Engineer: The target is holo-ACP synthase from an unclassified Chryseobacterium, possibly one domain of it: MVIGTDIIKISRIKTLIDRENGNALDFILTPHERAMKKSSHSIAGIFAAKEALLKAFGVGFSRGLGRLLEIEVKHDPYGKPFIITSGIVKEIQENKEIRNIELSISHDGDYCVAFVVCL

The starting design is a 90-residue minibinder: GISEEEEKIILKIVKPEADAVMLAFENRLDNPGFPQKELDRELKKAVREALKRLEEKGLDPDDLIERFFELSQARLMERARELEEKRKKQ

The two are predicted to dock like this:
């Protein structure tokens, strides 16, 4: 069992959205996530979830660059978020024999927190 | 950095909230009917209480948030190891 957690300020996401038509988000969001016209609230949750997953996998800053696009946060018909991995992140998941990724996203005020447990 | 005194205060805030989140996760693992929204609610409650208690101690969360999360990560991993040991005995 490995765990990751991360926190993102929602106001920083609002700044990224407003600057340069949100071009910085192309390093954080997959094309599919980007096309969904998500709120700053939802984008902060996605970013926190991806960072939390990389922390759980022990992926440091230099190895984490570009890895955010190999993580996609999807939602089931009831709005519950879940993680799909691809590329190198998926290889890491398989090498660690992780069969299940539990994800919780929550916020209070200007902060968004993600909690990831990998089984 | 922060002072050792600030770090001790942050740890006193982090430990009970990390424990509460891990207890809710343990309940989810042990109870198929435990809904995801209850885990999300416990996480939200833990974050809210931690931020409130930092403010009550006169600590600005914007200045301390990275250290708070490093200590929270370390505590959560400690509790995860304890949970794994408990489940191996079952």
């Amino acid at each position: 069992m490995v765990i990751g957690t991360d926190i993102i300020k929602i106001s920083r996401i609002k700044t990224l959205i407003d600057r340069e038509n949100g071009n910085a988000l192309d390093f954080i969001l997959t094309p599919h996530e980007r096309a969904m016209k998500k709120s700053s609230h939802s984008i902060a949750g996605i970013f926190a979830a991806k960072e939390a997953l990389l922390k759980a996998f022990g992926v440091g800053f230099s190895r984490g660059l570009g890895r955010l696009l190999e993580i996609e946060v999807k939602h089931d018909p009831y709005g519950k978020p879940f993680i799909i991995t691809s590329g190198i992140v998926k290889e890491i998941q398989e090498n660690k024999e992780i069969r299940n990724i539990e994800l919780s996203i929550s916020h209070d005020g200007d902060y968004c927190v993600a909690f990831v447990v990998c089984l | 950095g922060i002072s050792e005194e600030e770090e001790k205060i942050i740890l006193k805030i982090v430990k009970p909230e990390a424990d509460a989140v891990m207890l809710a996760f343990e309940n989810r693992l042990d109870n198929p009917g435990f809904p995801q929204k209850e885990l999300d609610r416990e996480l939200k409650k833990a974050v809210r209480e931690a931020l409130k208690r930092l403010e009550e101690k006169g600590l600005d969360p914007d200045d301390l948030i990275e250290r708070f999360f490093e200590l929270s990560q370390a505590r959560l991993m400690e509790r995860a190891r304890e949970l794994e040991e408990k489940r191996k005995k079952q």

Where do they meet?

Analyst: Three binder helices lie against a site made mostly of strands. It includes the target's nonpolar I3, I7, V113, F115 and V117, along with charged K9, E102 and D108. Every structure and outcome here is a computed prediction, with no experimental check. Each variant is compared with the reference, the best design so far.

Engineer: In the binder's first helix, F25 rests on the target's M1, E102, V117 and L119. Does F25->L increase binding, decrease it or leave it unchanged?

Analyst: Predicted binding is about unchanged, so the reference stays. Leucine keeps only M1 and V117, suggesting that a smaller hydrophobic side chain is enough.

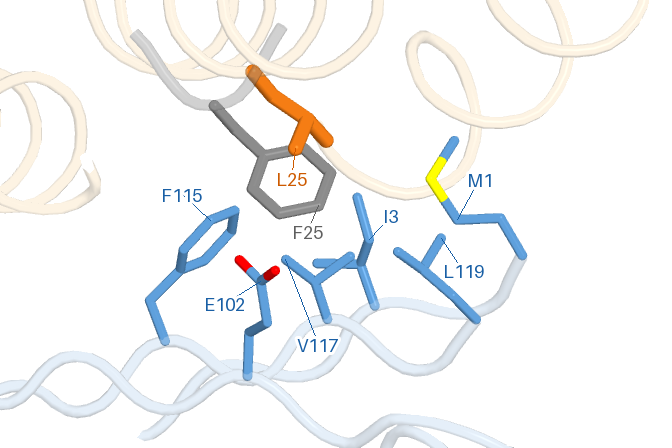
F25->L near target M1, F115, V117 and L119, with the old side chain gray, the new one orange and target residues blue. These views use one predicted model apiece and draw its polar contacts as dashes; the text counts only contacts that most of the models share.

Engineer: Binder Q36, in the second helix, touches target K80 and hydrogen-bonds to the backbone of L103. How does Q36->W change binding?

Analyst: It leaves modelled binding much as is, and is not kept. Tryptophan preserves both interactions and adds contact with E102, to no evident benefit.

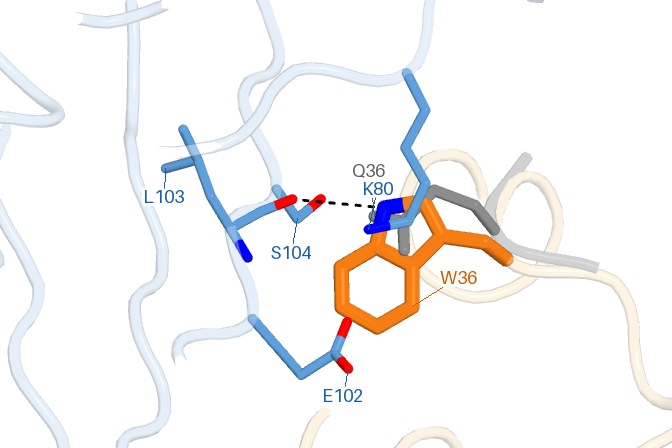
Q36->W with target K80, E102, L103 and S104.

Engineer: A80, in the binder's third helix, sits against target M1 and I3. Is the target bound less tightly after A80->F?

Analyst: No, about equally tightly in the prediction, so alanine stays. The ring touches M1 but not I3, and contacts elsewhere are both gained and lost, perhaps cancelling out.

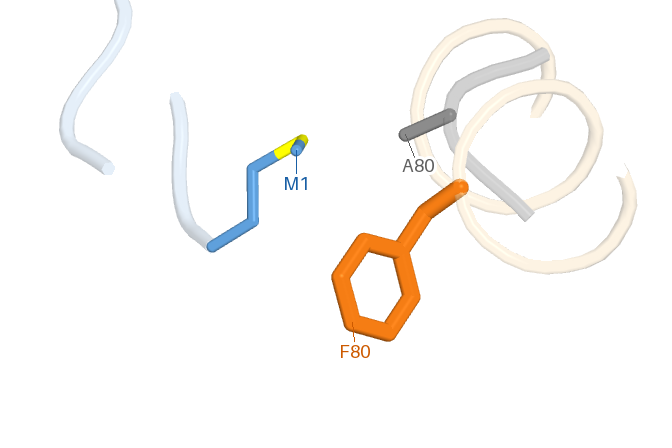
A80->F beside target M1, with the old binder laid onto the new pose.

Engineer: Binder L43, in the second helix, lies on target S104, S106, V113 and F115. With L43->W, is binding stronger or weaker?

Analyst: Neither; it is computed to be about equal, and leucine stays. Tryptophan keeps V113 and F115 and trades the serines for T5 and A114. The site seems to accept the bulk without rewarding it.

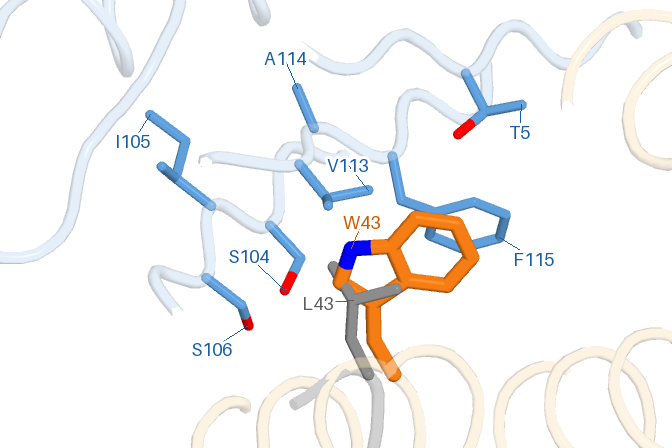
L43->W among target T5, S104, S106, V113, A114 and F115.

Engineer: Binder R28 forms a salt bridge with target E102 while lying near the like-charged K80, and binder V47 touches V113. How would you classify binding with R28->L and V47->I together?

Analyst: Decreased, by prediction, and both are discarded. No reliable bound arrangement emerges, so the new contacts are unknown. Leucine cannot make the salt bridge and isoleucine may crowd V113, but the two effects cannot be separated.

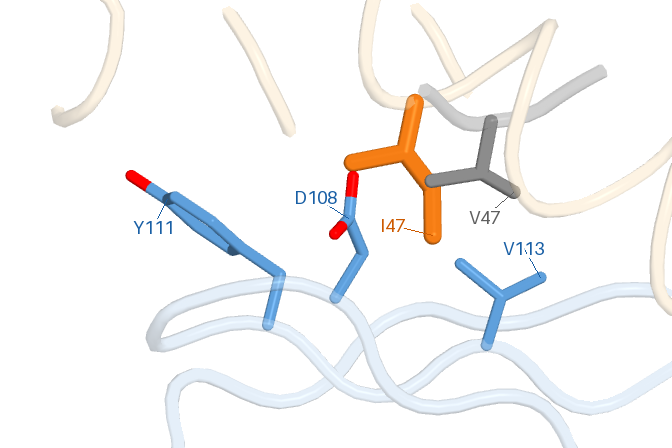
V47->I with target D108, Y111 and V113.

Engineer: Back to binder A80, against target M1 and I3. What does A80->I do?

Analyst: It erodes predicted binding, so the reference holds. Isoleucine retains both partners, while binder M22 loses target F115, F25 loses L119 and M77 loses V2. Size alone is a poor explanation, since phenylalanine is tolerated, and the contacts leave the cause unclear.

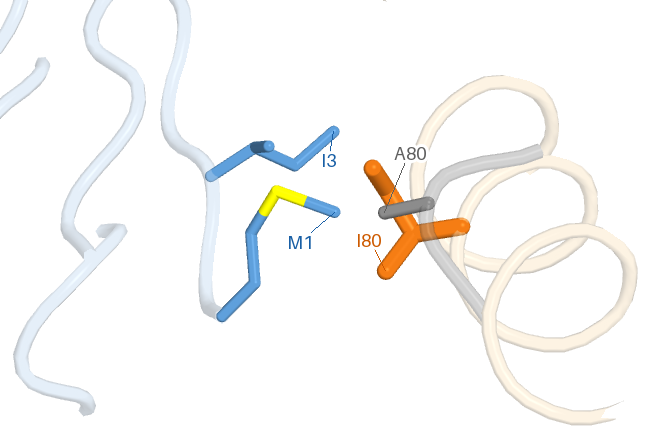
A80->I against target M1 and I3.

Engineer: F69, in the binder's third helix, covers target T5, D6 and I7. Does F69->Q loosen the hold on the target?

Analyst: No, the target is predicted to be bound far more tightly, and this becomes the reference. Glutamine still touches D6 and I7, and it hydrogen-bonds to the I7 backbone and to K55. Binder F68 also comes onto I7. An amide can satisfy a strand's exposed backbone groups as a phenyl ring cannot, which probably explains the gain.

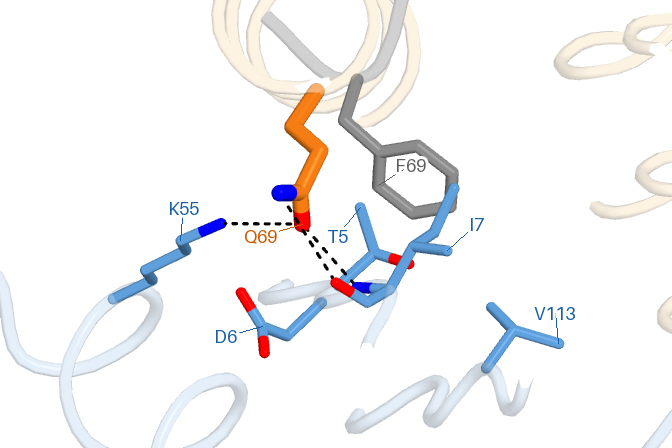
F69->Q with target T5, D6, I7, K55 and V113.

Engineer: Binder L51, in the second helix, touches target Y111, and M77, in the third, touches V2 and I3. Is binding stronger or weaker with L51->F plus M77->E?

Analyst: Stronger in the model, and both pass into the reference. Phenylalanine stays on Y111, while glutamate only grazes I3. Aromatic packing may help, as may a polar residue at the interface margin, but neither substitution can be credited alone.

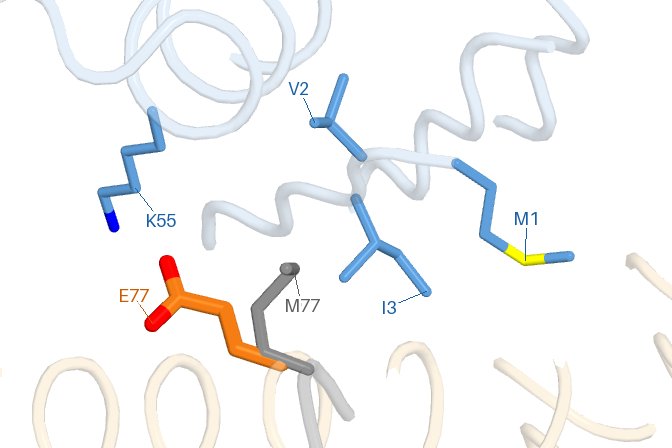
M77->E near target M1, V2, I3 and K55.

Engineer: In the second helix, binder D40 hydrogen-bonds to target S104 and has a backbone hydrogen bond with S106, while F51 rests on Y111. Do D40->P and F51->M together increase binding, decrease it or leave it unchanged?

Analyst: Predicted binding is greatly decreased, and neither is kept. The binder finds no dependable placement. Proline lacks aspartate's polar side chain and can distort a helix, making it a plausible cause, though removing the ring at 51 may also contribute.

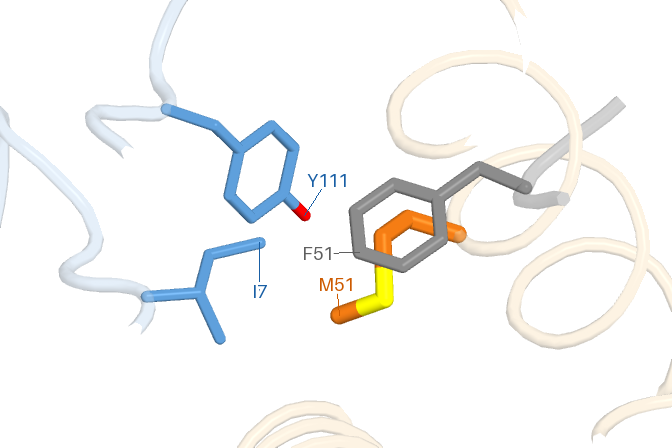
F51->M beside target I7 and Y111.

Engineer: Binder R48 forms a salt bridge with target D108. Binder D62 forms one with K9 and hydrogen-bonds to Y111. How does combining R48->Y and D62->T change binding?

Analyst: It erodes modelled binding severely, so the reference stands. The binder shifts position, with tyrosine merely resting on D108 and threonine on I7. Losing both salt bridges and the hydrogen bond is the likely reason, though each substitution's share is unknown.

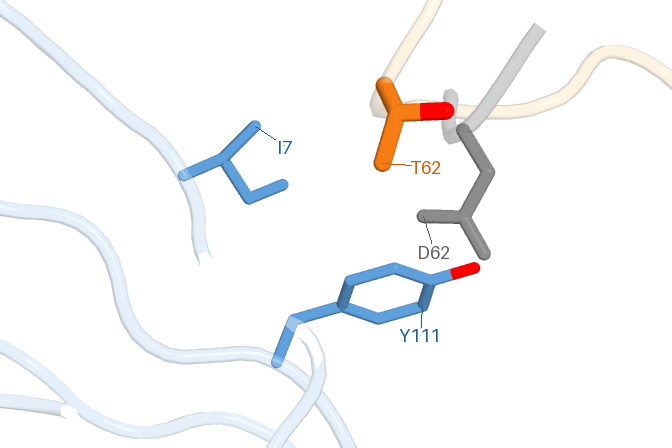
D62->T near target I7 and Y111, with the old binder laid onto the new pose.

Engineer: Binder Q69 now touches target D6 and I7 and hydrogen-bonds to the I7 backbone. Is the target bound less tightly after Q69->F?

Analyst: Yes, far less tightly by prediction, so glutamine stays. The ring spreads over T5, D6, I7 and V113, but the hydrogen bond goes, as does binder F68's contact with I7. Broader packing apparently cannot make up for them.

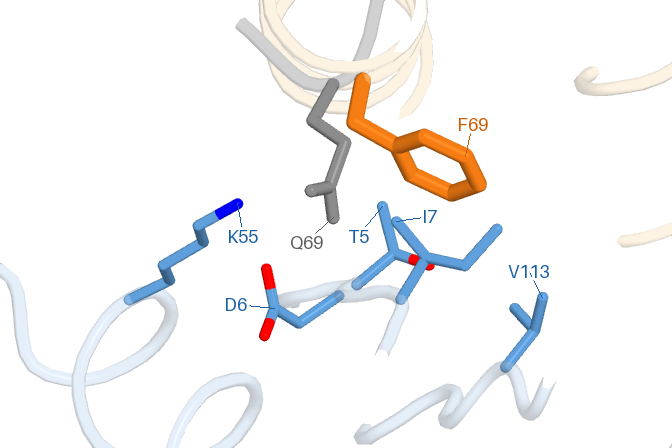
Q69->F with target T5, D6, I7, K55 and V113.

Engineer: P61, in the binder's third helix, only brushes target Y111. Stronger or weaker with P61->V?

Analyst: Stronger, as computed, and this is the new reference. Valine sits properly against Y111. Elsewhere, binder K44 gains contact with S106 and a hydrogen bond to the H107 backbone, though D40 loses its backbone bond with S106. Better cover of the tyrosine may be responsible, along with these adjustments.

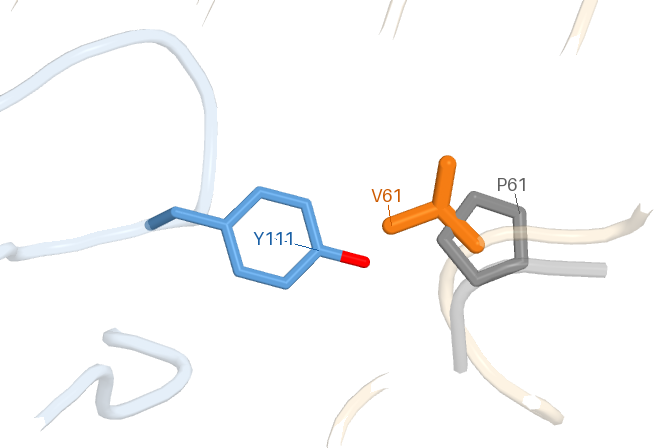
P61->V beside target Y111.

Engineer: In this reference, binder Q69 still touches target I7 and bonds to its backbone. How would you classify Q69->F here?

Analyst: Predicted binding is sharply decreased, and glutamine is retained. Phenylalanine again covers T5, D6, I7 and V113 without the hydrogen bond. The same preference in every background tested strengthens the inference that this bond matters.

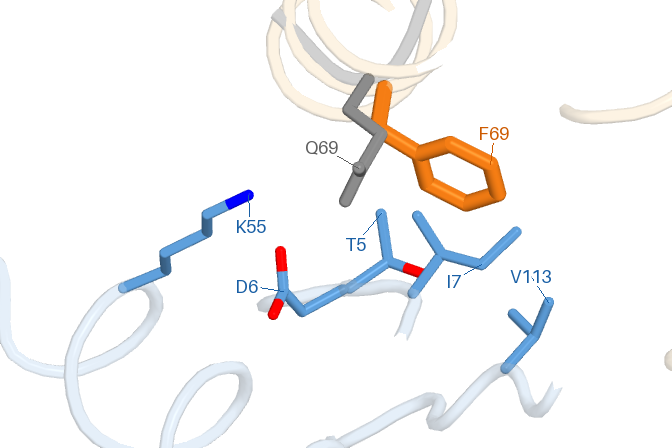
Q69->F among target T5, D6, I7, K55 and V113.

Engineer: K89, near the end of the binder's third helix, has no lasting contact with the target. What does K89->A do?

Analyst: It leaves expected binding essentially as is, and lysine stays. Alanine makes no lasting contact either, which fits a position outside the interface.

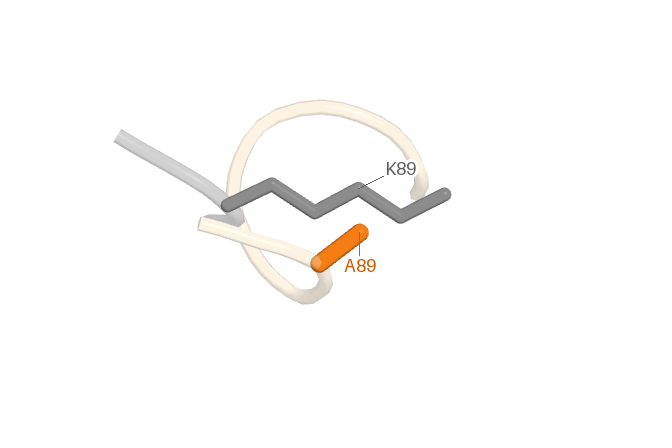
K89->A, with the old binder laid onto the new pose and no target residue close enough to draw.

Engineer: Binder I65, in the third helix, lies against target I7 and Y111. Does I65->V loosen binding?

Analyst: No, modelled binding is about equally tight, and the reference is unchanged. Valine reaches both residues, so the extra carbon of isoleucine seems dispensable.

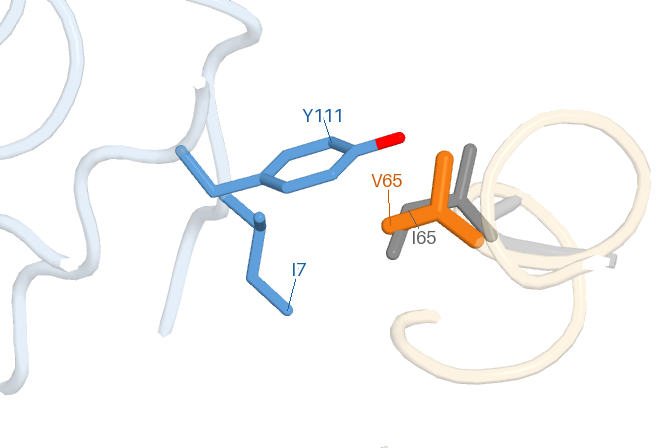
I65->V against target I7 and Y111.

Engineer: Binder A80 still touches target M1 and I3. Is A80->V stronger or weaker?

Analyst: Neither; the prediction is about equal, and alanine remains. Valine keeps both contacts, while binder E84 stops packing against M1. No larger residue tried here offers an advantage.

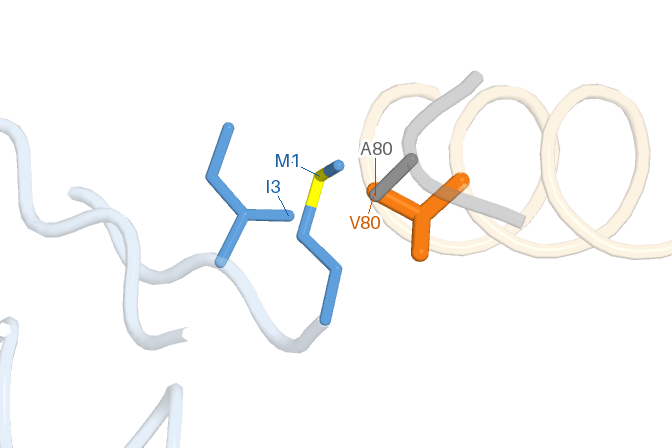
A80->V against target M1 and I3.

Engineer: The binder's I2 lies in a loop, without persistent target contact. With I2->V, is binding increased, decreased or unchanged?

Analyst: About unchanged in the prediction, so it is not adopted. Valine also stays clear of the target, so this conservative swap presumably has little to affect.

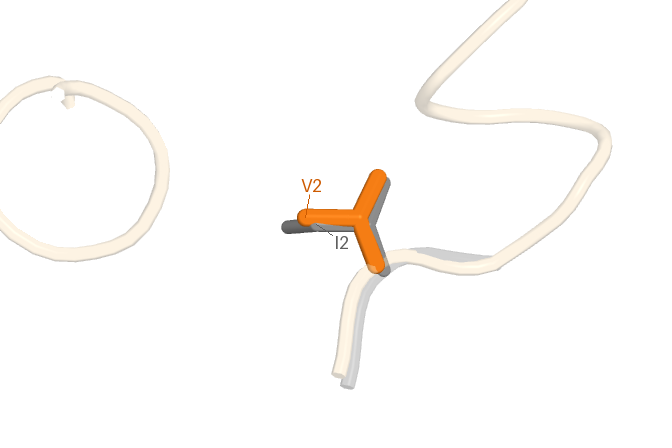
I2->V, with no target residue close enough to draw.

Engineer: Which design comes out best overall?

Analyst: The one carrying L51->F, P61->V, F69->Q and M77->E. It is predicted to bind far better than the starting design, with a confidently modelled interface. Its sequence is: GISEEEEKIILKIVKPEADAVMLAFENRLDNPGFPQKELDRELKKAVREAFKRLEEKGLDVDDLIERFQELSQARLEERARELEEKRKKQ

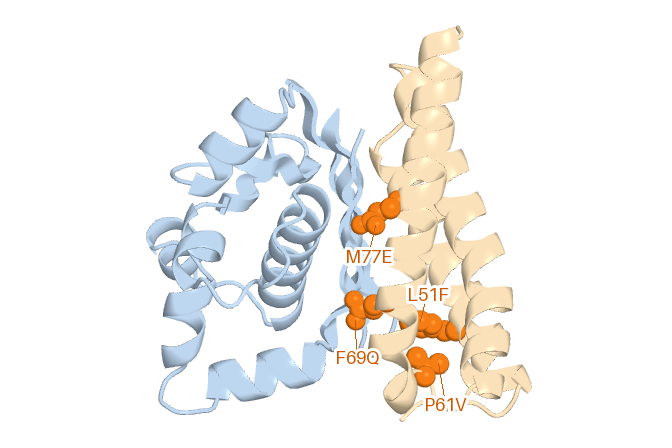
The whole final complex, with the target pale blue, the binder pale orange and side chains that differ from the start as orange spheres.

Engineer: What does this target want from a binder?

Analyst: Most clearly, the predictions favor glutamine at binder position 69, hydrogen-bonding to the backbone of target I7. Binder Q73 pairs with the backbone of the same strand at I3 and T5, though it is never varied.

They also favor nonpolar cover for target I7 and Y111, supplied by binder F51, V61, F68 and either isoleucine or valine at 65. Binder V21, F25, L43, V47 and L76 gather around target F115. Positions 25 and 43 tolerate hydrophobic residues of different sizes, and alanine suffices at 80.

The favored designs keep their polar links: binder R28 to target E102, D40 to S104, R48 to D108, and D62 to K9 and Y111. The evidence is less direct there, because those residues change only in pairs. The predictions argue against phenylalanine at 69 and isoleucine at 80, and more tentatively against proline at 40 or giving up the salt bridges.